The target was a DinB-like domain-containing protein from Planctomycetota, possibly a single domain of it: MKRSEAFSIQEEADFLQALLQEIESVCQDFQQISQADPKISGWSVGQHCEHILKADRLNLRAIRVLLEGGGEPVQEEQAPHPILKVGVIPRGVAEAPRFVLPKGSPDQEQLGILVQRVLTDWNEIRNQVLQSGKAESGESRRGISHHELGLLDIVSWVRFARIHTEHHLIIIRAIRGTIA

The starting antibody Fv, numbered sequentially along each chain, was: VH: QVQLLESGGKLVKPGGSLRLSCAASGFDFEDYDMIWIRQAPGKGLEWISYINDDGSRIIYADSLMGRFTISRDNAKNSLYLQMNSLRTEDTAVYYCAREGSSDNSDVTPDDAIDHWGQGTLVTVSS VL: DIVMTQSPLSLPVTPGEPASISCRSSQSSSNFFSPVNIEWYLQKPGQSPQLLIYLVLIRYSGVPDRFSGSGSGTDFTLKISRVEAEDAGVYYCMQEFGQRDTFGGGTKVEIK

Folding the sequences together gives this model.
Amino acid sequence: MKRSEAFSIQEEADFLQALLQEIESVCQDFQQISQADPKISGWSVGQHCEHILKADRLNLRAIRVLLEGGGEPVQEEQAPHPILKVGVIPRGVAEAPRFVLPKGSPDQEQLGILVQRVLTDWNEIRNQVLQSGKAESGESRRGISHHELGLLDIVSWVRFARIHTEHHLIIIRAIRGTIA
Amino acid sequence: QVQLLESGGKLVKPGGSLRLSCAASGFDFEDYDMIWIRQAPGKGLEWISYINDDGSRIIYADSLMGRFTISRDNAKNSLYLQMNSLRTEDTAVYYCAREGSSDNSDVTPDDAIDHWGQGTLVTVSS
Amino acid sequence: DIVMTQSPLSLPVTPGEPASISCRSSQSSSNFFSPVNIEWYLQKPGQSPQLLIYLVLIRYSGVPDRFSGSGSGTDFTLKISRVEAEDAGVYYCMQEFGQRDTFGGGTKVEIK
Repeated sequence: MKRSEAFSIQEEADFLQALLQEIESVCQDFQQISQADPKISGWSVGQHCEHILKADRLNLRAIRVLLEGGGEPVQEEQAPHPILKVGVIPRGVAEAPRFVLPKGSPDQEQLGILVQRVLTDWNEIRNQVLQSGKAESGESRRGISHHELGLLDIVSWVRFARIHTEHHLIIIRAIRGTIA
Repeated sequence: QVQLLESGGKLVKPGGSLRLSCAASGFDFEDYDMIWIRQAPGKGLEWISYINDDGSRIIYADSLMGRFTISRDNAKNSLYLQMNSLRTEDTAVYYCAREGSSDNSDVTPDDAIDHWGQGTLVTVSS
Repeated sequence: DIVMTQSPLSLPVTPGEPASISCRSSQSSSNFFSPVNIEWYLQKPGQSPQLLIYLVLIRYSGVPDRFSGSGSGTDFTLKISRVEAEDAGVYYCMQEFGQRDTFGGGTKVEIK
């Protein structure tokens, strides 16, 4: 089963890039970081940004390990997890682990540092990610395990990072739109 | 150099209370999440409590059943563990430990426990 | 309610020989959106624990490359390719399951 046929590495990487740039722009508008709407989410805009950036730093680290030849063989007969297949995370499906949870209130300086770290990490590996989308002849792909999604190869990790980042950005946009 | 120095461990009778302290130095304490871990004599490690860098999030192991309270004072670079209703099974060396944070650590990976104190012994016995 | 089971409990090893330590979690999925994060710690005699491996397979800074981690699902392994005298101690795995951490019971590595 060819998992890469369902997901274009070029499209996913480009999409993730654009979403990270949007997060950078949101984080630079410090008046908006503390905005919240309890009818939409228990987190403020800044808290969603912090969560996205912490999660993406972990996701990018997993991708970097795979680029360096780490991980475990991926079984070819595995179908993608429904979240990866559909491309959407339903609200309330799973919990965020504690190490990606935001602080009780947004910290503007730390958020600026974190967004620059994530952008730097992504920019360092982006071209290698695009090149890795080519299947190696006659071999198994390698993966890093995700708690909910199972063993993910590079393309699947990039797609998950994009799906998760987009999920929270949709919430951010909703909060900001109710204040406009 | 990162240092974590626990204090306050002593002999206490069952049902008693005790407050442990951990003095931190060599790093910006307010930027790090902190944890308490214990090790009963001759036994393994047991994670018991977590507090994030600004104190807004606190988590306890289920085994504590509400008897312990973690707190921090960032102005004093100090972490605390208030232990109440102590039982003999609470006898252990208590370690103060630092977790890395993805938002402020340049070498600390994925909230791993990268520095541990030397521990302080709490003995609960009649 | 996750249990981390290590084996063996005690592992005598001749210097220069390989060693392998297993860690098994009671659950393979916990409904958390994160990479599986298994960490390995070494507690040398009379010392506090020290971090060796995180994210299943990444060595912490300064850890020799004779240490390696692997695994997926519920089964994880720490390997030492050529054991040295300084590797003696008790090895613990730990899994971060969203909100809480759980240590394995430990494996005592003794150098013969």

All structures and outcomes here were predicted by computation, and none was measured.

The first variant carried light-chain Asn31Trp, and its predicted hold on the target was far looser than that of the parent sequence, meaning the best design so far. In CDR-L1, Asn31 had rested against target Ala94 and formed a backbone hydrogen bond with Glu95. The variant could not be placed reliably on the target, so crowding by the bulky indole was only a possible explanation.

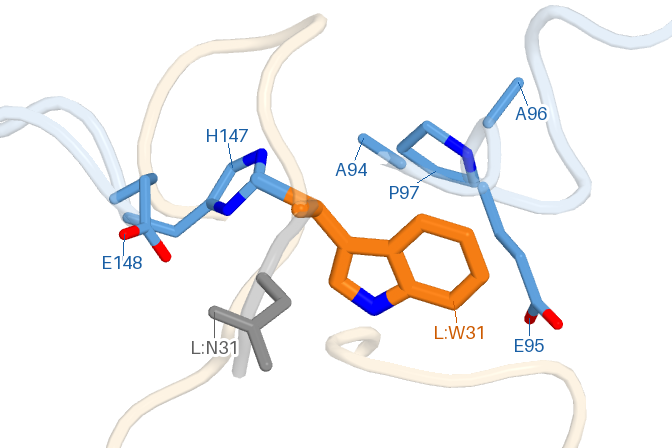
Light-chain Asn31Trp near target Ala94, Glu95 and His147, with the old side chain gray, the new one orange and target residues blue. Throughout, dashed lines are the polar contacts of just the one model drawn; some don't hold up in repeat predictions, and the text doesn't count them.

With light-chain Arg100Gln/Asp101Trp, the binder was predicted to fall far short of the parent sequence. In CDR-L3, Arg100 had only grazed target Arg98, whereas Asp101 had formed a salt bridge with it. No dependable model of the complex emerged. Losing that charge pair was a plausible cause, though the two changes were not separated.

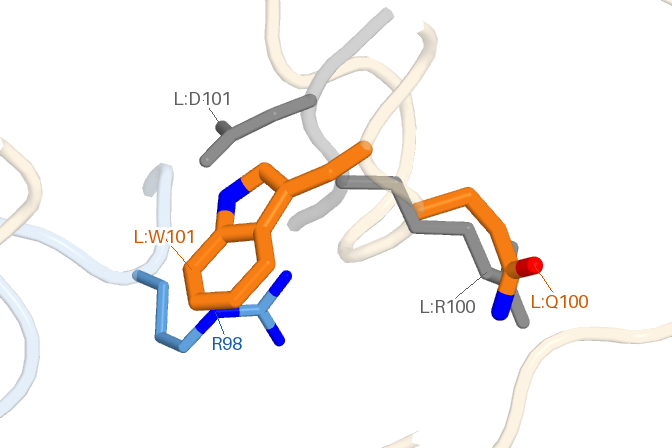
Light-chain Arg100Gln/Asp101Trp beside target Arg98.

The light-chain Ser29Val variant looked like a worse binder in the prediction. Ser29 had lightly brushed target His147 and Glu148, and valine brushed only His147. Elsewhere, heavy-chain Asp111 gained a salt bridge to target Arg98, while light-chain Leu55 lost contact with target Arg61. These mixed shifts did not explain the decline.

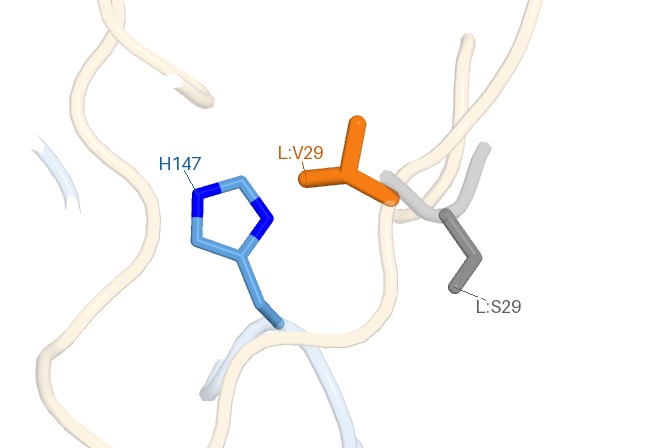
Light-chain Ser29Val near target His147, with the old binder overlaid on the new pose.

Light-chain Val36Ala was predicted to bind far worse. Val36 had hydrogen-bonded, backbone to backbone, with target Ser145 and lain against Ser145, His146 and His147. The alanine variant had no trustworthy binding geometry. Alanine can make the same backbone bond, which suggested that valine's branched side chain was needed to fill the space or hold the loop in shape.

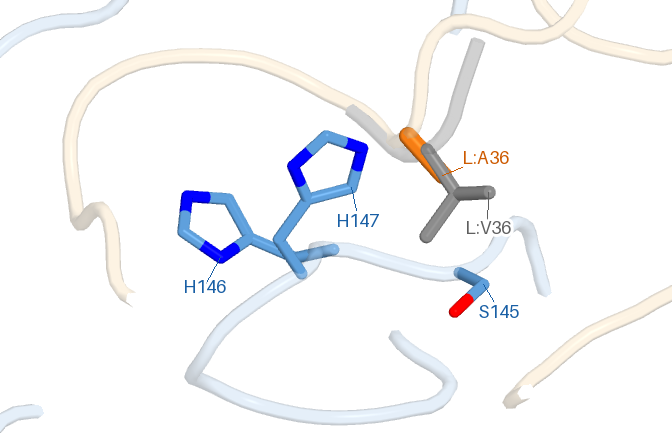
Light-chain Val36Ala against target Ser145, His146 and His147.

Heavy-chain Ser102Ala/Asp103Tyr with light-chain Gly98Asn yielded a firmer predicted grip, and this variant became the parent sequence. In CDR-H3, Ala102 kept serine's backbone hydrogen bond to target Arg57 and added contact with Lys54. Tyr103 gave up aspartate's salt bridge to target Lys103 but kept the backbone bond to Arg117, hydrogen-bonded to Glu50 and settled against Gln110 and Leu114. A ring tipped with a hydroxyl seemed suited to this partly polar, partly greasy helical surface. Light-chain position 98 stayed peripheral, but no single change could be credited.

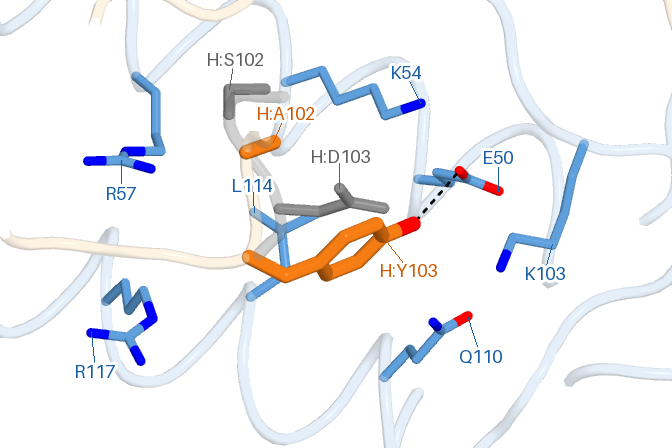
Heavy-chain Ser102Ala/Asp103Tyr among target Glu50, Lys54, Arg57, Gln110, Leu114 and Arg117.

After heavy-chain Ile35Lys/Asn104Ile with light-chain Asn31Leu, predicted affinity was far lower. Ile35 had sat at the fringe of target Arg98, and lysine put a like charge close to it. Ile104 gained a backbone hydrogen bond to target Arg117, and Leu31 kept asparagine's contacts with target Pro97 and His147. Repulsion was the most evident suspect, although the other changes may have contributed.

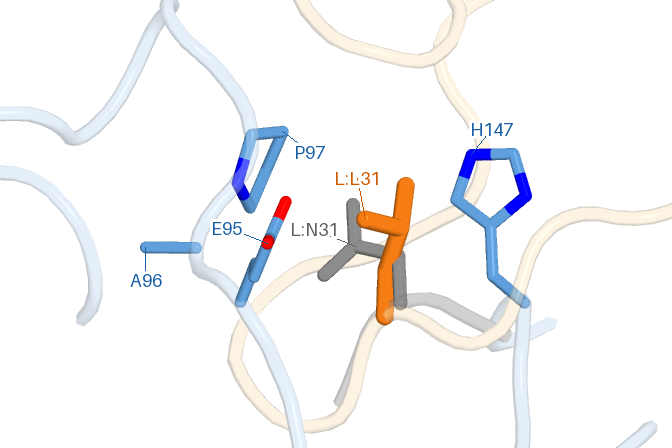
Light-chain Asn31Leu near target Glu95, Pro97 and His147.

The next variant combined heavy-chain Tyr50Asn/Glu99Lys with light-chain Ser34Arg, and its modelled hold was much looser. Asn50 still touched target Arg98, but without tyrosine's broad ring. Lys99 replaced glutamate's salt bridge to that arginine with a like charge. Arg34 retained serine's contact with target Phe99, adding contact with Pro97 and a backbone bond to His146. Those additions probably could not offset the poorer surroundings of Arg98.

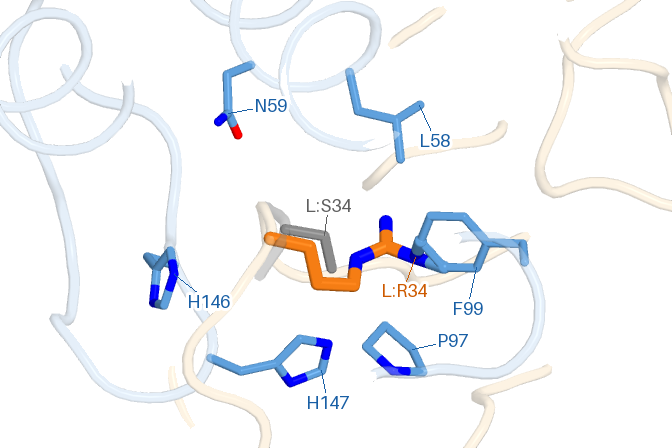
Light-chain Ser34Arg near target Pro97, Phe99 and His146.

Carrying heavy-chain Asp31Tyr/Tyr103His and light-chain Glu96Gln, the binder roughly matched the parent sequence in predicted binding and was not kept. Tyr31 leaned on target Gln110, where aspartate had made a hydrogen bond. His103 kept the backbone bond to target Arg117 but lost tyrosine's links to Glu50, Gln110 and Leu114. Gln96 gave up glutamate's salt bridge and hydrogen bond to target Arg98. Either these contacts were dispensable or gains elsewhere, such as new CDR-L1 contacts with target Glu95, compensated.

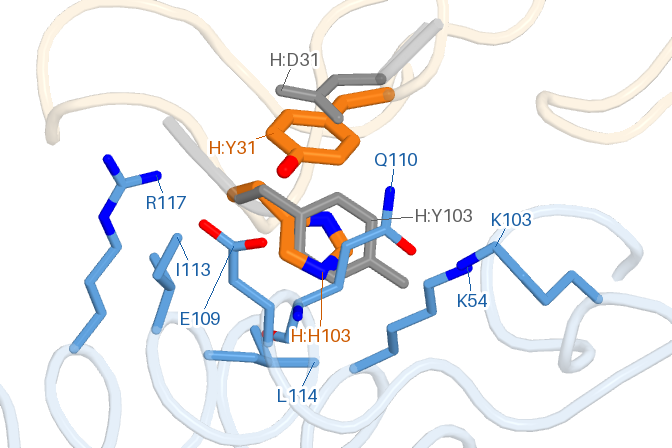
Heavy-chain Asp31Tyr/Tyr103His near target Gln110, Leu114 and Arg117.

The light-chain Phe32Ser variant looked like a better binder in the model and became the parent sequence. Phe32 had touched target Ile83, Val93, Ala94 and Glu148. Serine let go of Ile83 and Val93, kept a backbone bond to His146 and added one to Glu95. Nearby, light-chain Ser34 gained contact with target Pro97 and a backbone bond to His147. The smaller residue may have let CDR-L1 seat its backbone more closely, outweighing the lost hydrophobic contact.

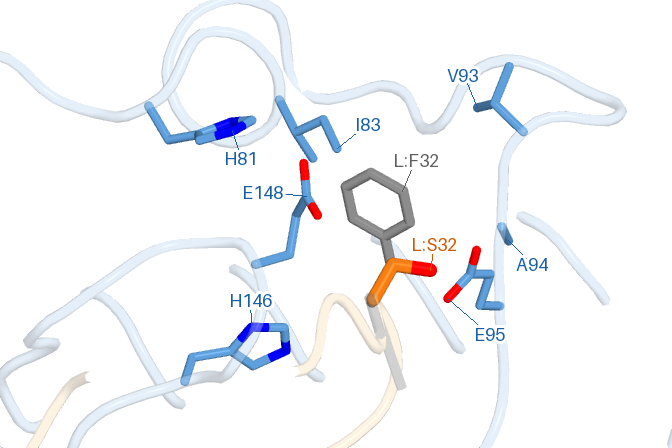
Light-chain Phe32Ser among target Ile83, Val93, Ala94, Glu95, His146 and Glu148.

Heavy-chain Asn104Asp was predicted to bind about equally well, so the parent sequence stayed. Both residues bonded to target Arg57 through their backbone, which probably made the side chain's charge matter little. Elsewhere, heavy-chain Asp53 came near the like charge of target Glu50.

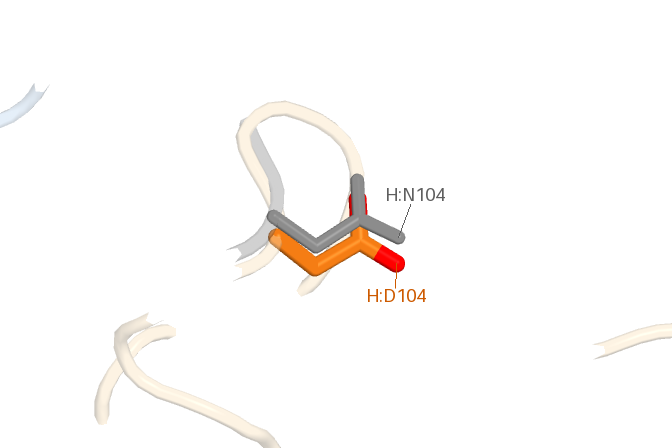
Heavy-chain Asn104Asp, with no target residue near enough to be drawn.

Heavy-chain Asp110Leu with light-chain Ser29Val gave a binder expected to grip more firmly, and both changes were carried forward. Leucine gave up aspartate's salt bridge to target Arg61, kept contact with Phe99 and added Arg57. A nonpolar side chain plausibly suited the aromatic ring and the hydrocarbon stem of that arginine. Val29 touched target His147 as serine had, while light-chain Asn31 gained backbone bonds to target Glu95 and Glu148. Ser29Val alone had hurt in the starting sequence, which hinted that leucine drove the gain, but CDR-L1 had since changed and leucine was never tested alone.

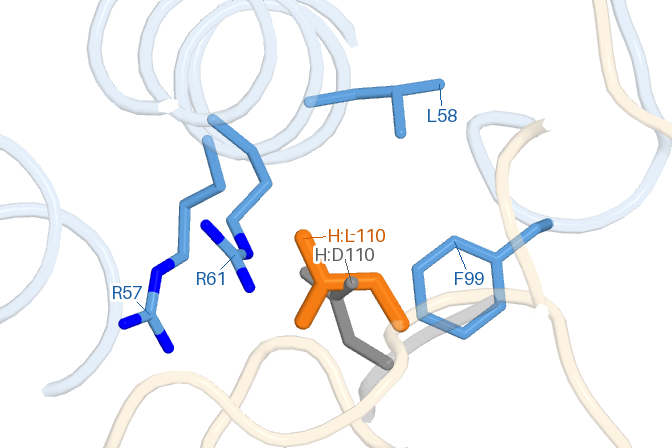
Heavy-chain Asp110Leu among target Arg57, Leu58, Arg61 and Phe99.

After heavy-chain Asn52Trp/Val107Gln/Asp111Ile, the computed affinity was lower. Trp52 spread over target Leu101, Pro102 and Lys103, where asparagine had made only slight contact. Gln107 lost valine's faint contact with target Arg61, and Ile111 added target Leu58 to aspartate's contact with Phe99. However, heavy-chain Asp54 and Ser56 lost their hydrogen bonds to the backbone of target Gly104. The tryptophan may have displaced CDR-H2, costing more than the added contact was worth.

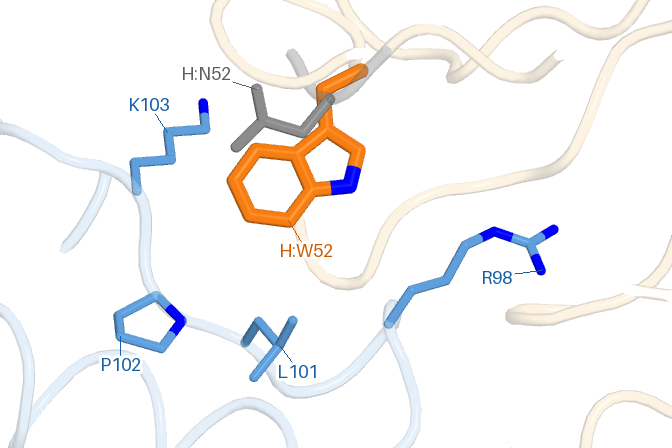
Heavy-chain Asn52Trp near target Leu101, Pro102 and Lys103.

Heavy-chain Ile35Val/Val107Glu left the predicted hold neither tighter nor looser and was not adopted. Valine at position 35 remained marginal to target Arg98, as isoleucine had been. Glu107 found no stable partner, although Val107 had been near target Arg61. Neither position appeared to bear much load.

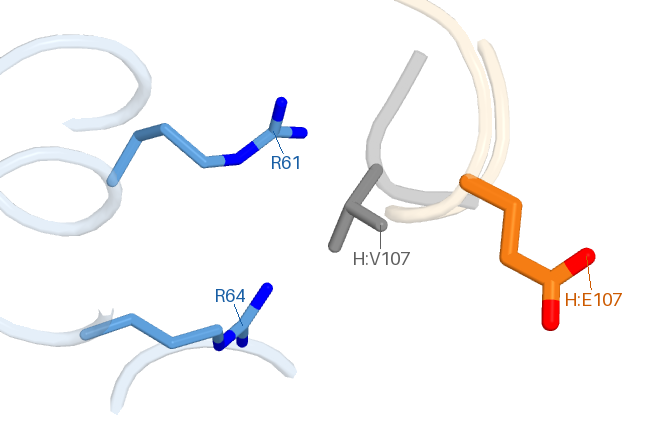
Heavy-chain Val107Glu near target Arg61 and Arg64.

With light-chain Asn37Phe/Glu96Asp/Asp101Tyr, the binder was predicted to underperform the parent sequence by a wide margin. Asn37 had only skirted target His147, but Glu96 and Asp101 had both formed salt bridges with target Arg98. The variant shortened one acid and removed the other, and its position on the target was too uncertain to read contacts from. Both variants with an aromatic residue at light-chain 101 fared badly, implicating that position without isolating it.

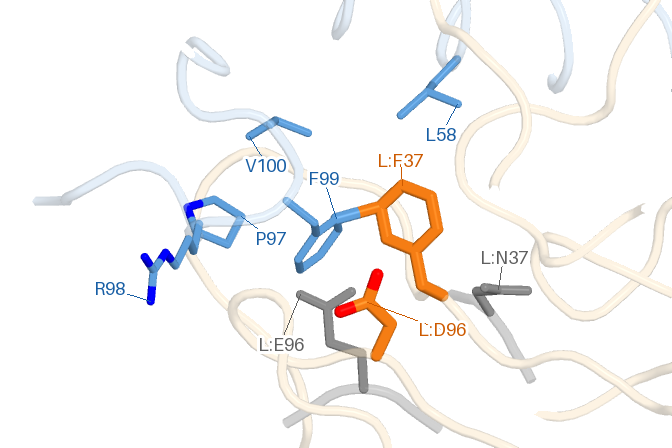
Light-chain Asn37Phe/Glu96Asp near target Pro97, Arg98 and Phe99.

Heavy-chain Leu110Phe with light-chain Ile58Val looked like neither a better nor a worse binder in the prediction and was not kept. Phenylalanine retained leucine's contacts with target Arg57 and Phe99 and extended to Leu58 and Arg61. Val58 touched target Val65, as isoleucine had. Heavy-chain Tyr103 lost contact with target Ile113. Position 110 seemed to accept either hydrophobic residue, with no evident reward for extra size.

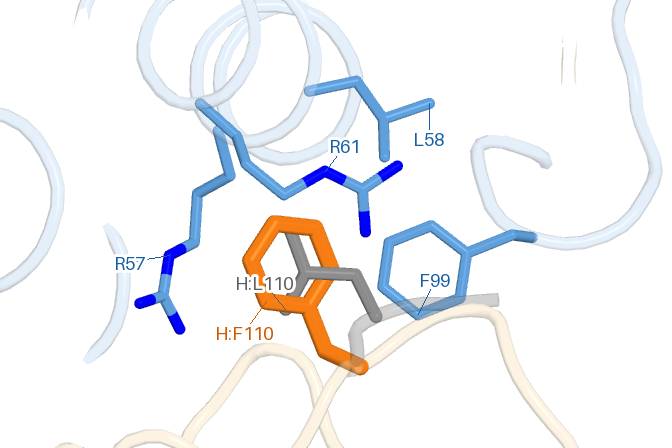
Heavy-chain Leu110Phe among target Arg57, Leu58, Arg61 and Phe99.

The best design carried heavy-chain Ser102Ala/Asp103Tyr/Asp110Leu and light-chain Ser29Val/Phe32Ser/Gly98Asn. It was predicted to bind far better than the starting antibody, with a confidently modelled interface: VH: QVQLLESGGKLVKPGGSLRLSCAASGFDFEDYDMIWIRQAPGKGLEWISYINDDGSRIIYADSLMGRFTISRDNAKNSLYLQMNSLRTEDTAVYYCAREGSAYNSDVTPLDAIDHWGQGTLVTVSS VL: DIVMTQSPLSLPVTPGEPASISCRSSQSVSNSFSPVNIEWYLQKPGQSPQLLIYLVLIRYSGVPDRFSGSGSGTDFTLKISRVEAEDAGVYYCMQEFNQRDTFGGGTKVEIK

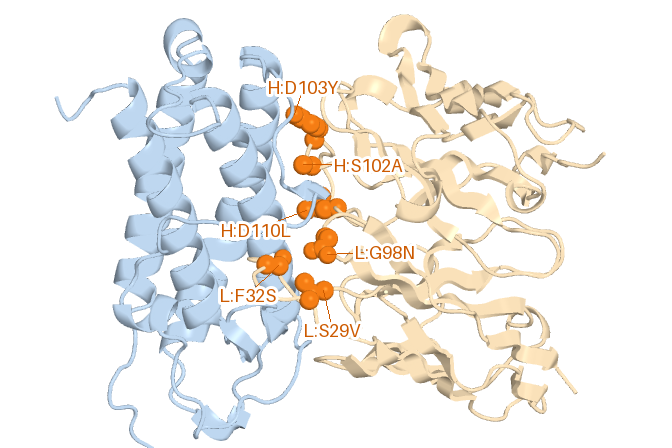
The final complex, with the target pale blue, the binder pale orange and side chains that differ from the start as orange spheres.

Overall, the predictions favored an acidic surround for target Arg98, supplied by heavy-chain Glu99 and light-chain Asp101 and Glu96, with heavy-chain Tyr50 alongside. Of those acids, Glu96 seemed the most expendable. In CDR-L1, they favored backbone bonding to target Glu95 and Ser145 through Glu148, with asparagine at 31, a small serine at 32 and valine at 36. Light-chain Phe33 and Pro35, never varied, provided hydrophobic contact with target Ile83, Ile89, Phe160, Leu58 and Trp157. In CDR-H3, the favored combination was alanine at 102, tyrosine at 103 and leucine or phenylalanine at 110, though none was isolated.

The predictions argued against lysine near target Arg98, aromatic replacements for light-chain Asp101, large hydrophobic residues at light-chain 31, trimming light-chain Val36, and bulk that may pull CDR-H2 away from target Gly104. Much of that evidence came from combined changes, so it applied most securely to the single substitutions Asn31Trp and Val36Ala.